A nanobody against glutaredoxin 1

A tryptophan lies between the two cysteines of the active-site motif in glutaredoxin 1 from Alphaproteobacteria, the target here. Nonpolar residues, loop backbone and basic side chains make up the surrounding site.

Target sequence: MYDIYTRPNCVWCVRAKDLLSRKGIKFNDLDITNDDLRNDLKSKAPGIKTIPQIFMNGKRIGDYNDLVEHLKITNKI

Starting nanobody: DVQLQESGGGSVQAGGSLTLSCTASGLTVKEYLMGWYRQAPGKERELIATIIDDEFTNYKDSVQGRFIITRDNTGDNTKSTVTLQMNRLKPEDTAVYYCNTQKYSTGEETWGQGTRVTVSS

Predicted structure:
């Protein structure tokens, strides 16, 4: 299960969600405008400097650039 | 209405540095992300860097580690200046560079007029 921490209309976030949707991959959109979700993200990934942050089954994949690489490795793009 | 004023373009030799600046006005600073795009001749405009919530700095892979985006907001939250420090420039960085703002709530965008950067070998 993919979990994506996002900011509304962030271009990298839109691209990440579009990429997963085009591949038929389901995900939870965790909007960090909500302070509880923002704090949850910072607890899971202290010191991160990029958004979105993508997790698969609780394991951090990384940001948009990392998602693209991840999907290439798994032959999904 | 959001107004953008870009500056800092020019010509440099490979390995050189340039600093681009973009001042946005007529906005509520906290409601907008800001970023830089570029368009090389015969190529599509590409996103190269953003700053989000004054905290998250995302870069296109090809510029990661060479370009640094920063944002300075005025105390009254109606003006914001975004700077793109471009280091170790390569001929492939030759393009027109565009400042962009995007409102978080609506996705509405405003674009600068563009500033030309030429990197000679």
């Amino acid at each position: 299960m993919y979990d994506i921490y996002t900011r509304p209309n962030c271009v990298w976030c839109v691209r990440a969600k579009d990429l997963l949707s085009r591949k038929g991959i389901k995900f939870n959109d965790l909007d960090i405008t909500n302070d509880d979700l923002r704090n949850d993200l910072k607890s899971k990934a202290p010191g991160i400097k990029t958004i979105p942050q993508i997790f698969m089954n609780g394991k951090r994949i990384g940001d948009y650039n990392d998602l693209v690489e991840h999907l290439k490795i798994t032959n999904k793009i | 209405d959001v107004q953008l004023q870009e500056s800092g373009g020019g010509s440099v030799q490979a390995g050189g540095s340039l600093t681009l600046s973009c001042t946005a006005s007529g906005l509520t600073v906290k409601e907008y992300l800001m970023g830089w795009y570029r368009q090389a001749p015969g190529k599509e405009r590409e996103l190269i860097a953003t700053i989000i919530d004054d905290e998250f700095t995302n870069y296109k892979d090809s510029v990661q580690g060479r370009f640094i985006i920063t944002r300075d907001n005025t105390g009254d939250n109606t003006k914001s200046t975004v700077t793109l420090q471009m280091n170790r420039l390569k001929p492939e960085d030759t393009a027109v560079y565009y400042c962009n703002t995007q409102k978080y709530s609506t996705g509405e965008e405003t674009w600068g007029q563009g500033t030309r950067v030429t990197v000679s070998s």

Structures and binding changes alike are computed, reflecting a prediction of each variant's interface and no measurement. Numbering is sequential along each chain, with no antibody scheme.

That tryptophan, target W12, initially meets the binder's framework L47 and CDR2 residues T50 and N58. CDR2 also reaches the target's 48–51 loop and its R7, R38 and K42, while CDR1 and CDR3 meet the loop around target N9. Each candidate carries binder mutations and is compared with the working design, the best so far.

The first candidate is Y59E in CDR2, where the tyrosine's backbone hydrogen-bonds to target N65. The binder is predicted to underperform the starting design. Glutamate keeps that bond and binder Q64 adds another to N65, but binder I52 loses target I51, and binder D53 loses its R7 packing and R38 salt bridge. The cost seems to arise elsewhere in CDR2.

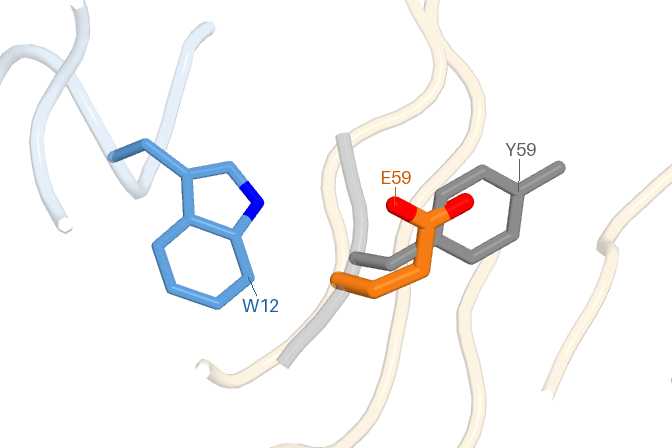
Y59E near target W12, with the old side chain gray, the new one orange and target residues blue. Only one of the repeated predictions is pictured each time, with dashes for its possible hydrogen bonds; the description keeps to bonds found in a majority of the models.

N58D alters a CDR2 asparagine that rests against target W12 and T50 and hydrogen-bonds to the backbone of target I51. The predicted binding verdict is strongly unfavorable. No reliable binding arrangement emerges. Aspartate has a similar shape, but it probably suffers from carrying a charge into a sheltered spot and lacking the amide's hydrogen-bond donor.

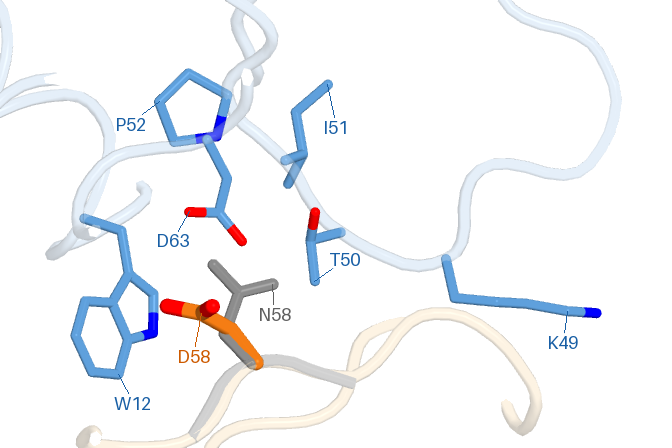
N58D overlaid on the earlier pose, near target W12, T50 and I51.

F56L replaces the CDR2 ring nestled among target I32, I48, K49, T50 and I51. It is expected to weaken binding greatly. The complex becomes uncertain, suggesting that leucine, though hydrophobic, cannot fill this pocket as a broad, flat ring does.

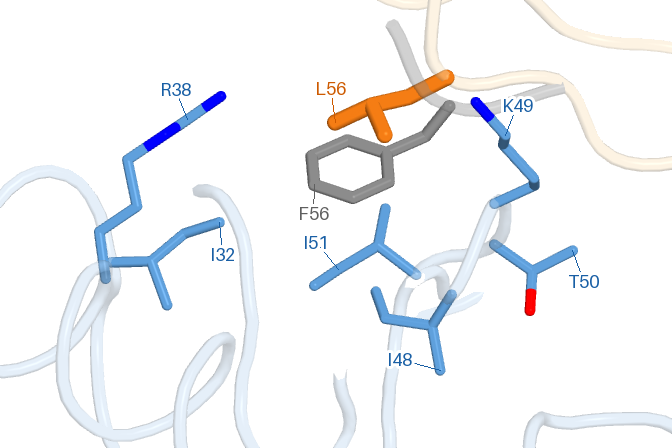
F56L overlaid on the earlier pose, among target I32, I48 and I51.

L33F enlarges a CDR1 residue lying against target C10. This binder is predicted to outperform the working design, and takes its place. Phenylalanine touches both N9 and C10, and the wider coverage plausibly outweighs the loss of binder D61's packing against target N65.

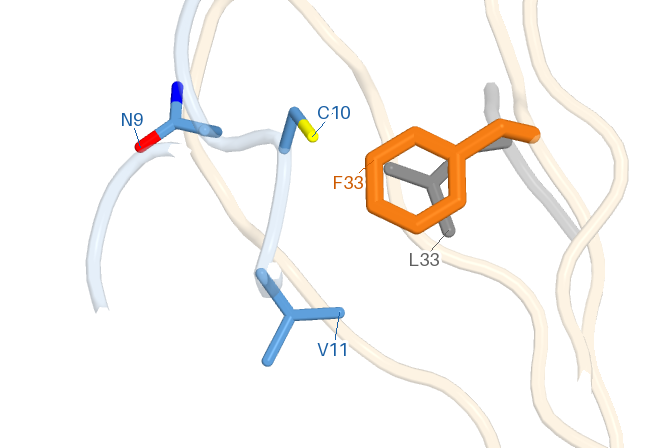
L33F beside target N9, C10 and V11.

F33L+T57A+Q102E changes that ring, a CDR2 threonine paired backbone to backbone with target K49, and a CDR3 glutamine that touches target N9 and hydrogen-bonds to its backbone. The computed verdict is strongly unfavorable, with no dependable placement. The starting design docked with leucine, so the other two mutations probably contribute, though their effects cannot be separated.

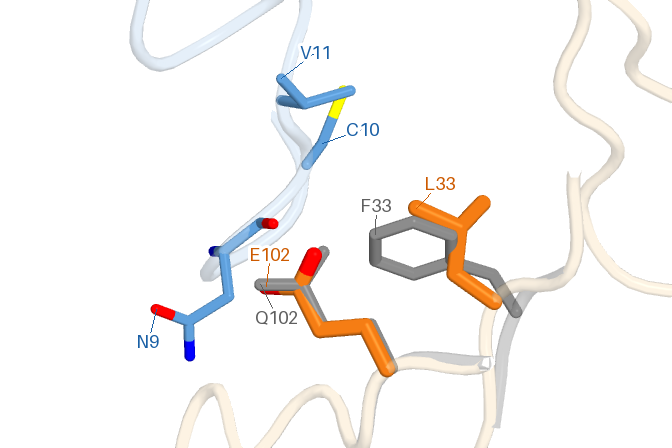
F33L and Q102E overlaid on the earlier pose, near target N9, C10 and V11.

N58D returns, now alongside F33, removing the same amide from target W12, T50 and I51. It is expected to weaken binding sharply. The docking is again unresolved, so the CDR1 ring apparently cannot compensate.

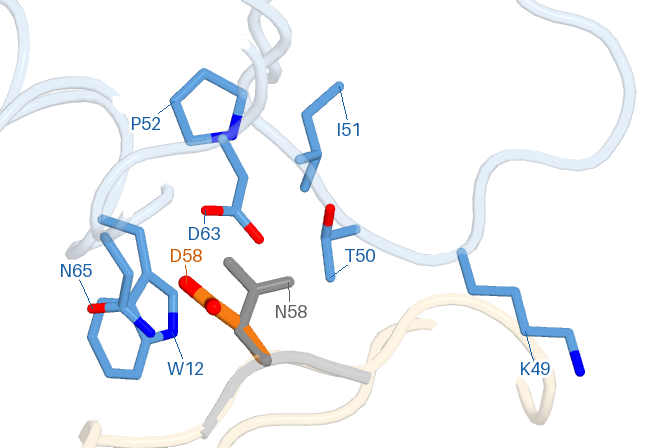
N58D overlaid on the earlier pose, near target W12, I51 and D63.

F56V puts a small, branched side chain where the ring contacts target I32 and the 48–51 loop. The binder is predicted to fall far below the working design. It finds no convincing fit, and valine probably leaves even more of the pocket empty than leucine.

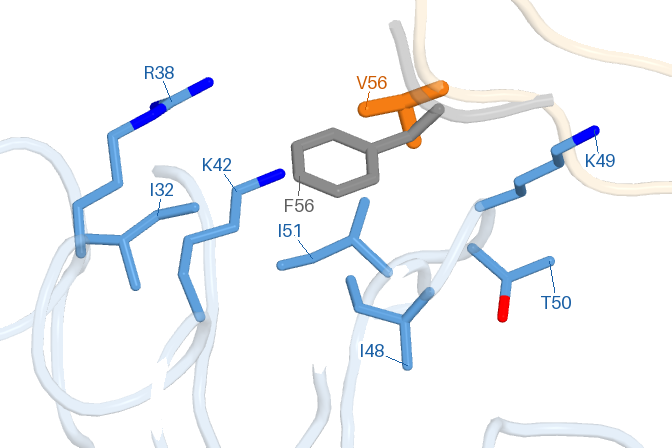
F56V overlaid on the earlier pose, among target I32, I48 and I51.

N58R+K103R+Y104F changes the asparagine beside target W12 and two CDR3 residues: K103 grazes target N9, while Y104 leans on target R7 and bonds to N9 through its backbone. The predicted verdict is strongly unfavorable, and the binder's position is uncertain. A long, charged arginine at 58 is a plausible cause, but it is not tested alone.

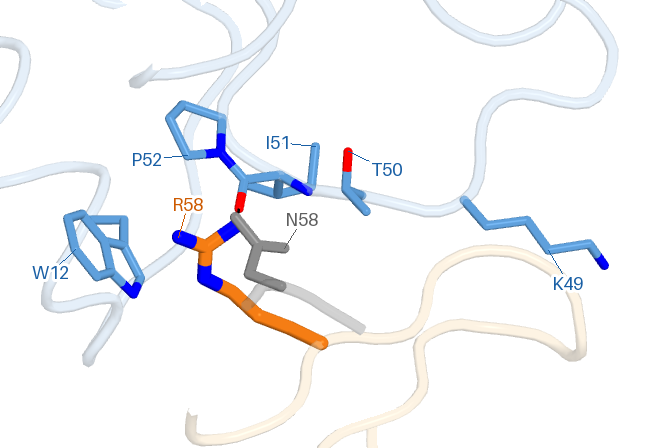
N58R near target W12, T50 and I51.

Y104F alone removes the hydroxyl from the ring against target R7. It is expected to leave binding about as is, and is not kept. Both contacts at 104 survive, although binder D53 loses its R7 packing and binder E55 its salt bridge to target K42. The hydroxyl looks dispensable, which points to the other mutations in the previous candidate.

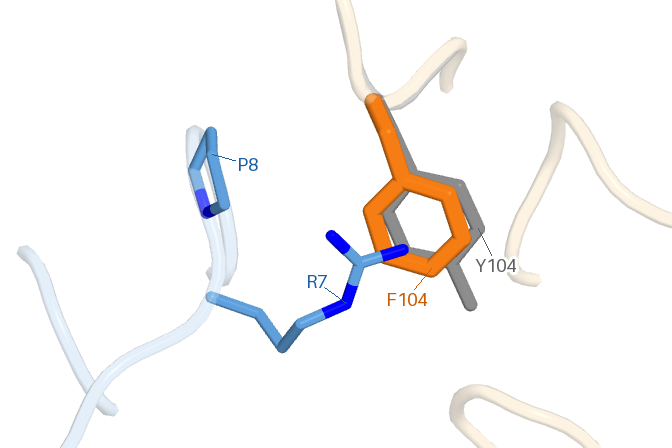
Y104F beside target R7 and P8.

Y104I exchanges the same ring on target R7 for a branched aliphatic group. The binder is predicted to underperform the working design by a wide margin. No clear complex forms in the model. An aromatic face probably suits the arginine and its neighbors in a way that hydrophobicity alone does not.

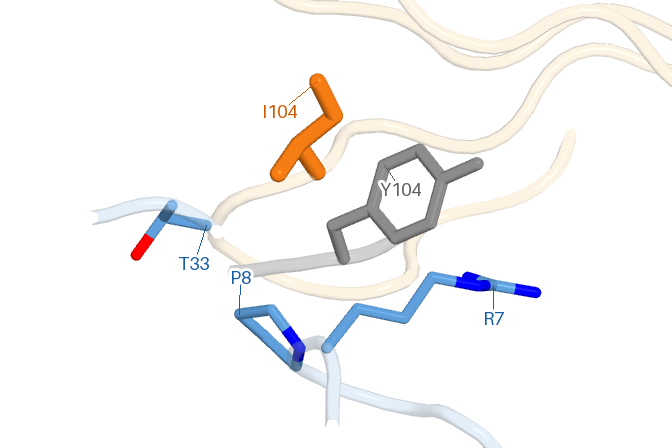
Y104I near target R7, P8 and T33.

T57S+K103H+Y104W alters the backbone partner of target K49, the lysine skimming target N9 and the ring on target R7. The computed verdict is favorable, and all three enter the working design. S57 and H103 behave like their predecessors, while W104 spreads over target R7, P8 and T33 and keeps its backbone bond. Binder S105 adds a backbone bond to N9. The larger ring is a likely contributor, but no candidate isolates it.

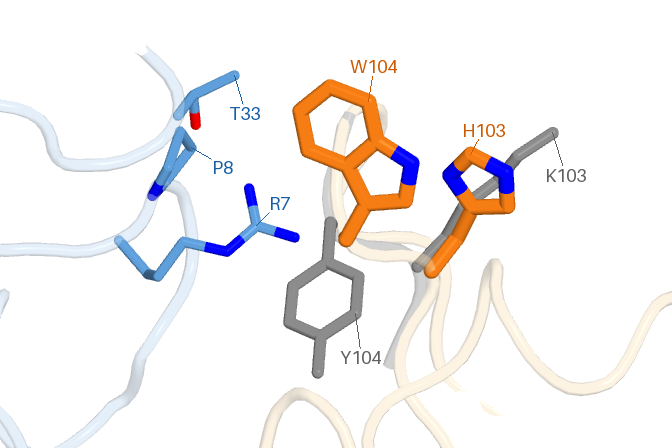
Y104W and K103H near target R7, P8 and T33.

D54E lengthens a CDR2 residue with no consistent target contact. It is expected to weaken binding greatly. Glutamate makes no steady contact either, yet binder I52 loses target I51 and binder D53 stops packing against R7. The aspartate may help shape the CDR2 turn, though the contacts do not explain so large a drop.

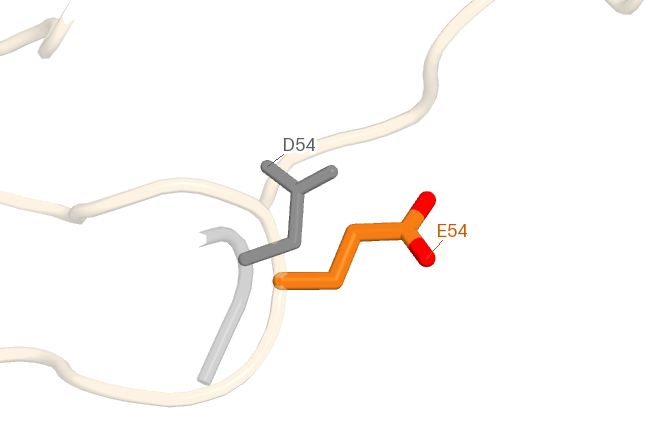
D54E, with no target residue close enough to be drawn.

D53E+S105K+G107Q changes the CDR2 acid bridging target R7 and R38, the CDR3 serine whose backbone bonds to target N9, and a glycine that brushes N9. The binder is predicted to perform like the working design, which stays. E53 holds both salt bridges and Q107 settles against N9, but K105 loses the backbone bond. Packing also lapses between binder I52, Q102 and W104 and target I51, N9 and T33, respectively. Gains and losses may cancel.

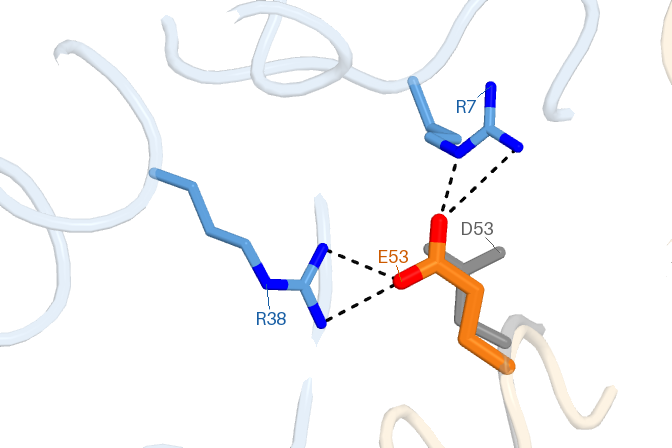
D53E with target R7 and R38.

F56Y+S57G+Y59T alters the pocket ring near target I32 and the residues whose backbones bond to target K49 and N65. The predicted verdict is strongly unfavorable, with no trustworthy pose. A hydroxyl may suit the nonpolar pocket poorly, and glycine may loosen the strand, but neither can be singled out.

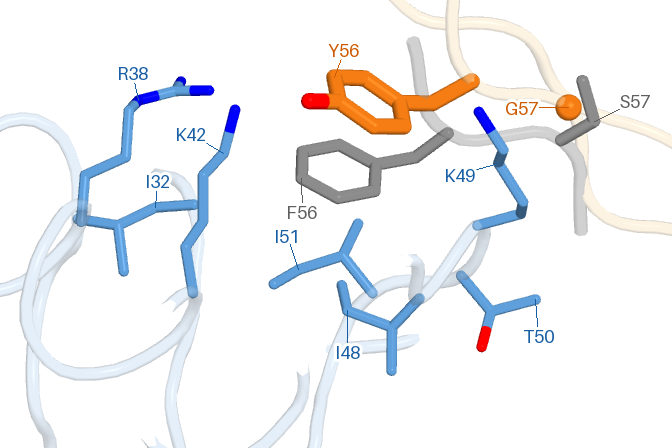
F56Y and S57G overlaid on the earlier pose, near target I32, K49 and I51.

N58D comes up again, now with W104 present, at the amide bonded to target I51. It is expected to weaken binding severely. The placement is once more unreliable, consistent with a local need for the neutral amide.

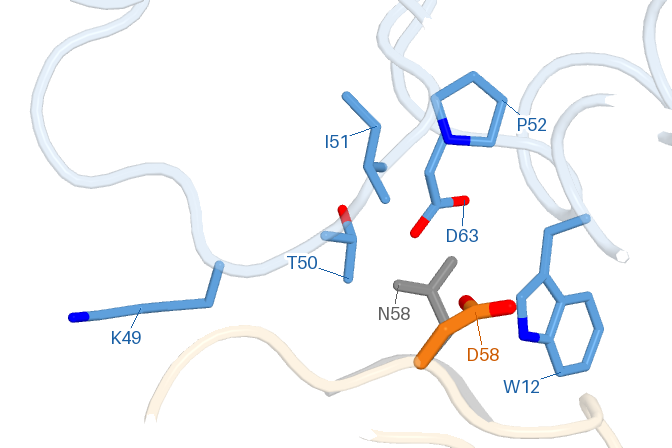
N58D overlaid on the earlier pose, near target W12, T50 and I51.

F33L alone removes the CDR1 ring, which now touches target R7 and C10. The binder is predicted to underperform the working design badly, and has no settled pose. This supports an advantage for the ring, although the contacts do not explain why leucine docked in the starting design and does not here.

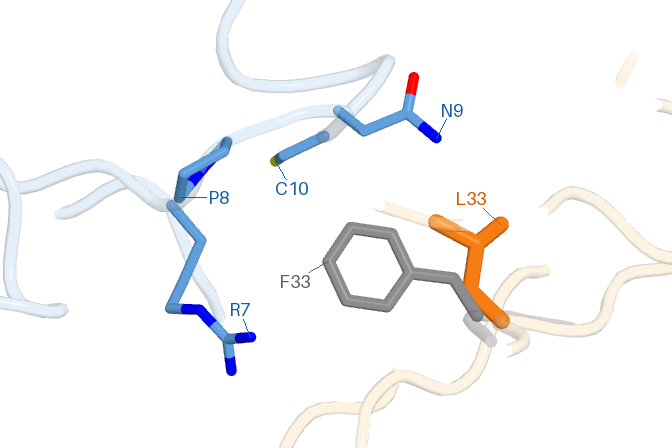
F33L beside target R7, P8, N9 and C10.

F33Y adds a hydroxyl to that same ring against target R7 and C10. The computed verdict is favorable, and the working design takes Y33. Tyrosine trades the earlier packing for a hydrogen bond to the backbone of target P8, while binder I52 gains contact with R7. The hydroxyl probably satisfies an available backbone carbonyl.

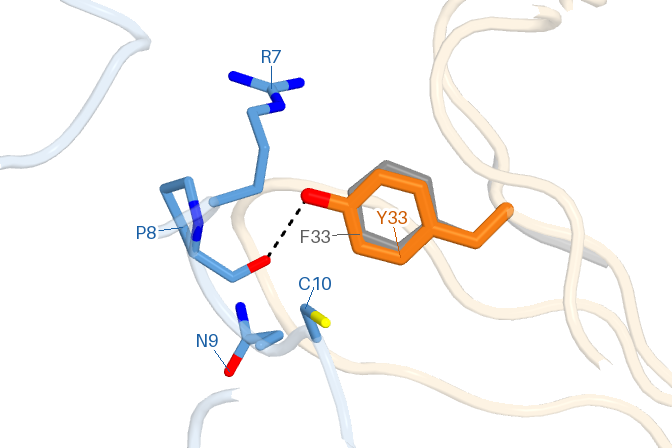
F33Y beside target R7, P8, N9 and C10.

E55D+Y59F+W104D changes the CDR2 acid paired with target R38 and K42, the tyrosine backbone-bonded to target N65, and the ring over target P8 and T33. The combination is expected to weaken binding greatly. Both backbone bonds persist and binder Y33 gains contact with N9, but D55 forms neither salt bridge and D104 loses the packing. Binder I52 also loses target I51, and D53 its R7 packing and R38 bridge. Shorter reach at 55 and the missing ring could both matter.

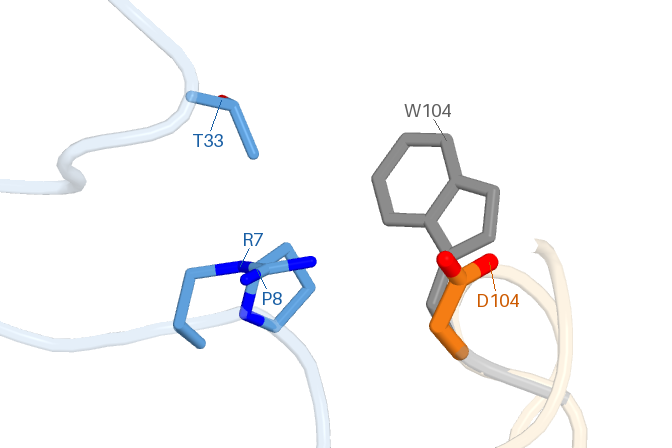
W104D near target R7, P8 and T33.

Y33A+D54G+N58D removes the hydroxyl bonded to target P8, the aspartate without a steady partner and the amide beside target W12. The binder is predicted to fall far short of the working design, with no credible docking. N58D alone does as much, so little can be learned about the other two.

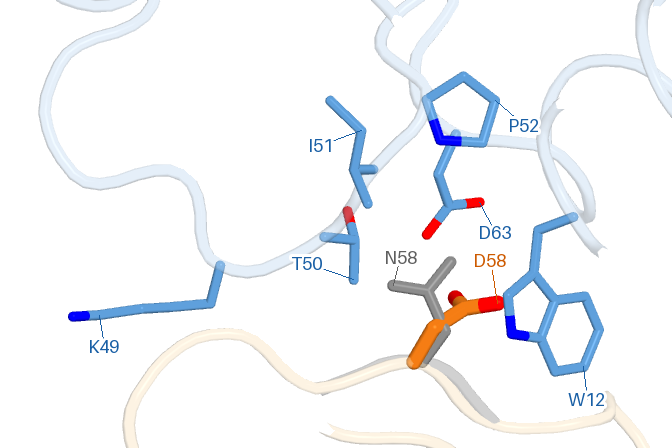
N58D overlaid on the earlier pose, near target W12, T50 and I51.

The best design overall carries L33Y+T57S+K103H+Y104W. It has a confidently modelled interface and is predicted to bind far better than the start.

Final sequence: DVQLQESGGGSVQAGGSLTLSCTASGLTVKEYYMGWYRQAPGKERELIATIIDDEFSNYKDSVQGRFIITRDNTGDNTKSTVTLQMNRLKPEDTAVYYCNTQHWSTGEETWGQGTRVTVSS

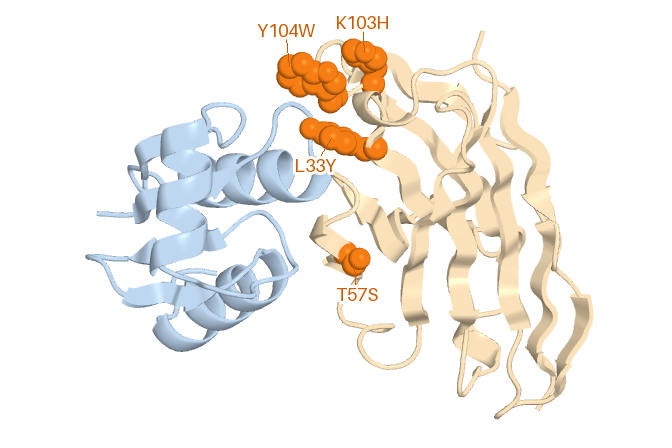
The final complex, with the target pale blue, the binder pale orange and side chains that differ from the start as orange spheres.

The predictions favor a CDR2 core with phenylalanine at 56, filling the pocket by target I32, I48 and I51, and asparagine at 58, beside target W12 and bonded to the I51 backbone. Binder L47, T50 and I52 add packing around the active site, though they are never varied. Acids at 53 and 55 complement target R7, R38 and K42. Either acid appears workable at 53, while 55 may need glutamate's reach.

Along the target's 7–10 loop, the predictions favor aromatics: tyrosine at 33 to bond to the P8 backbone, and a ring at 104, with tryptophan in the best combination. Binder 57, 59, 104 and 105 supply backbone bonds, but their side chains can still matter. The mutations to avoid, by these predictions, are aliphatic replacements for the rings at 33, 56 and 104, a charge at 58, glutamate at 59, and lengthening D54, despite its lack of a steady target contact.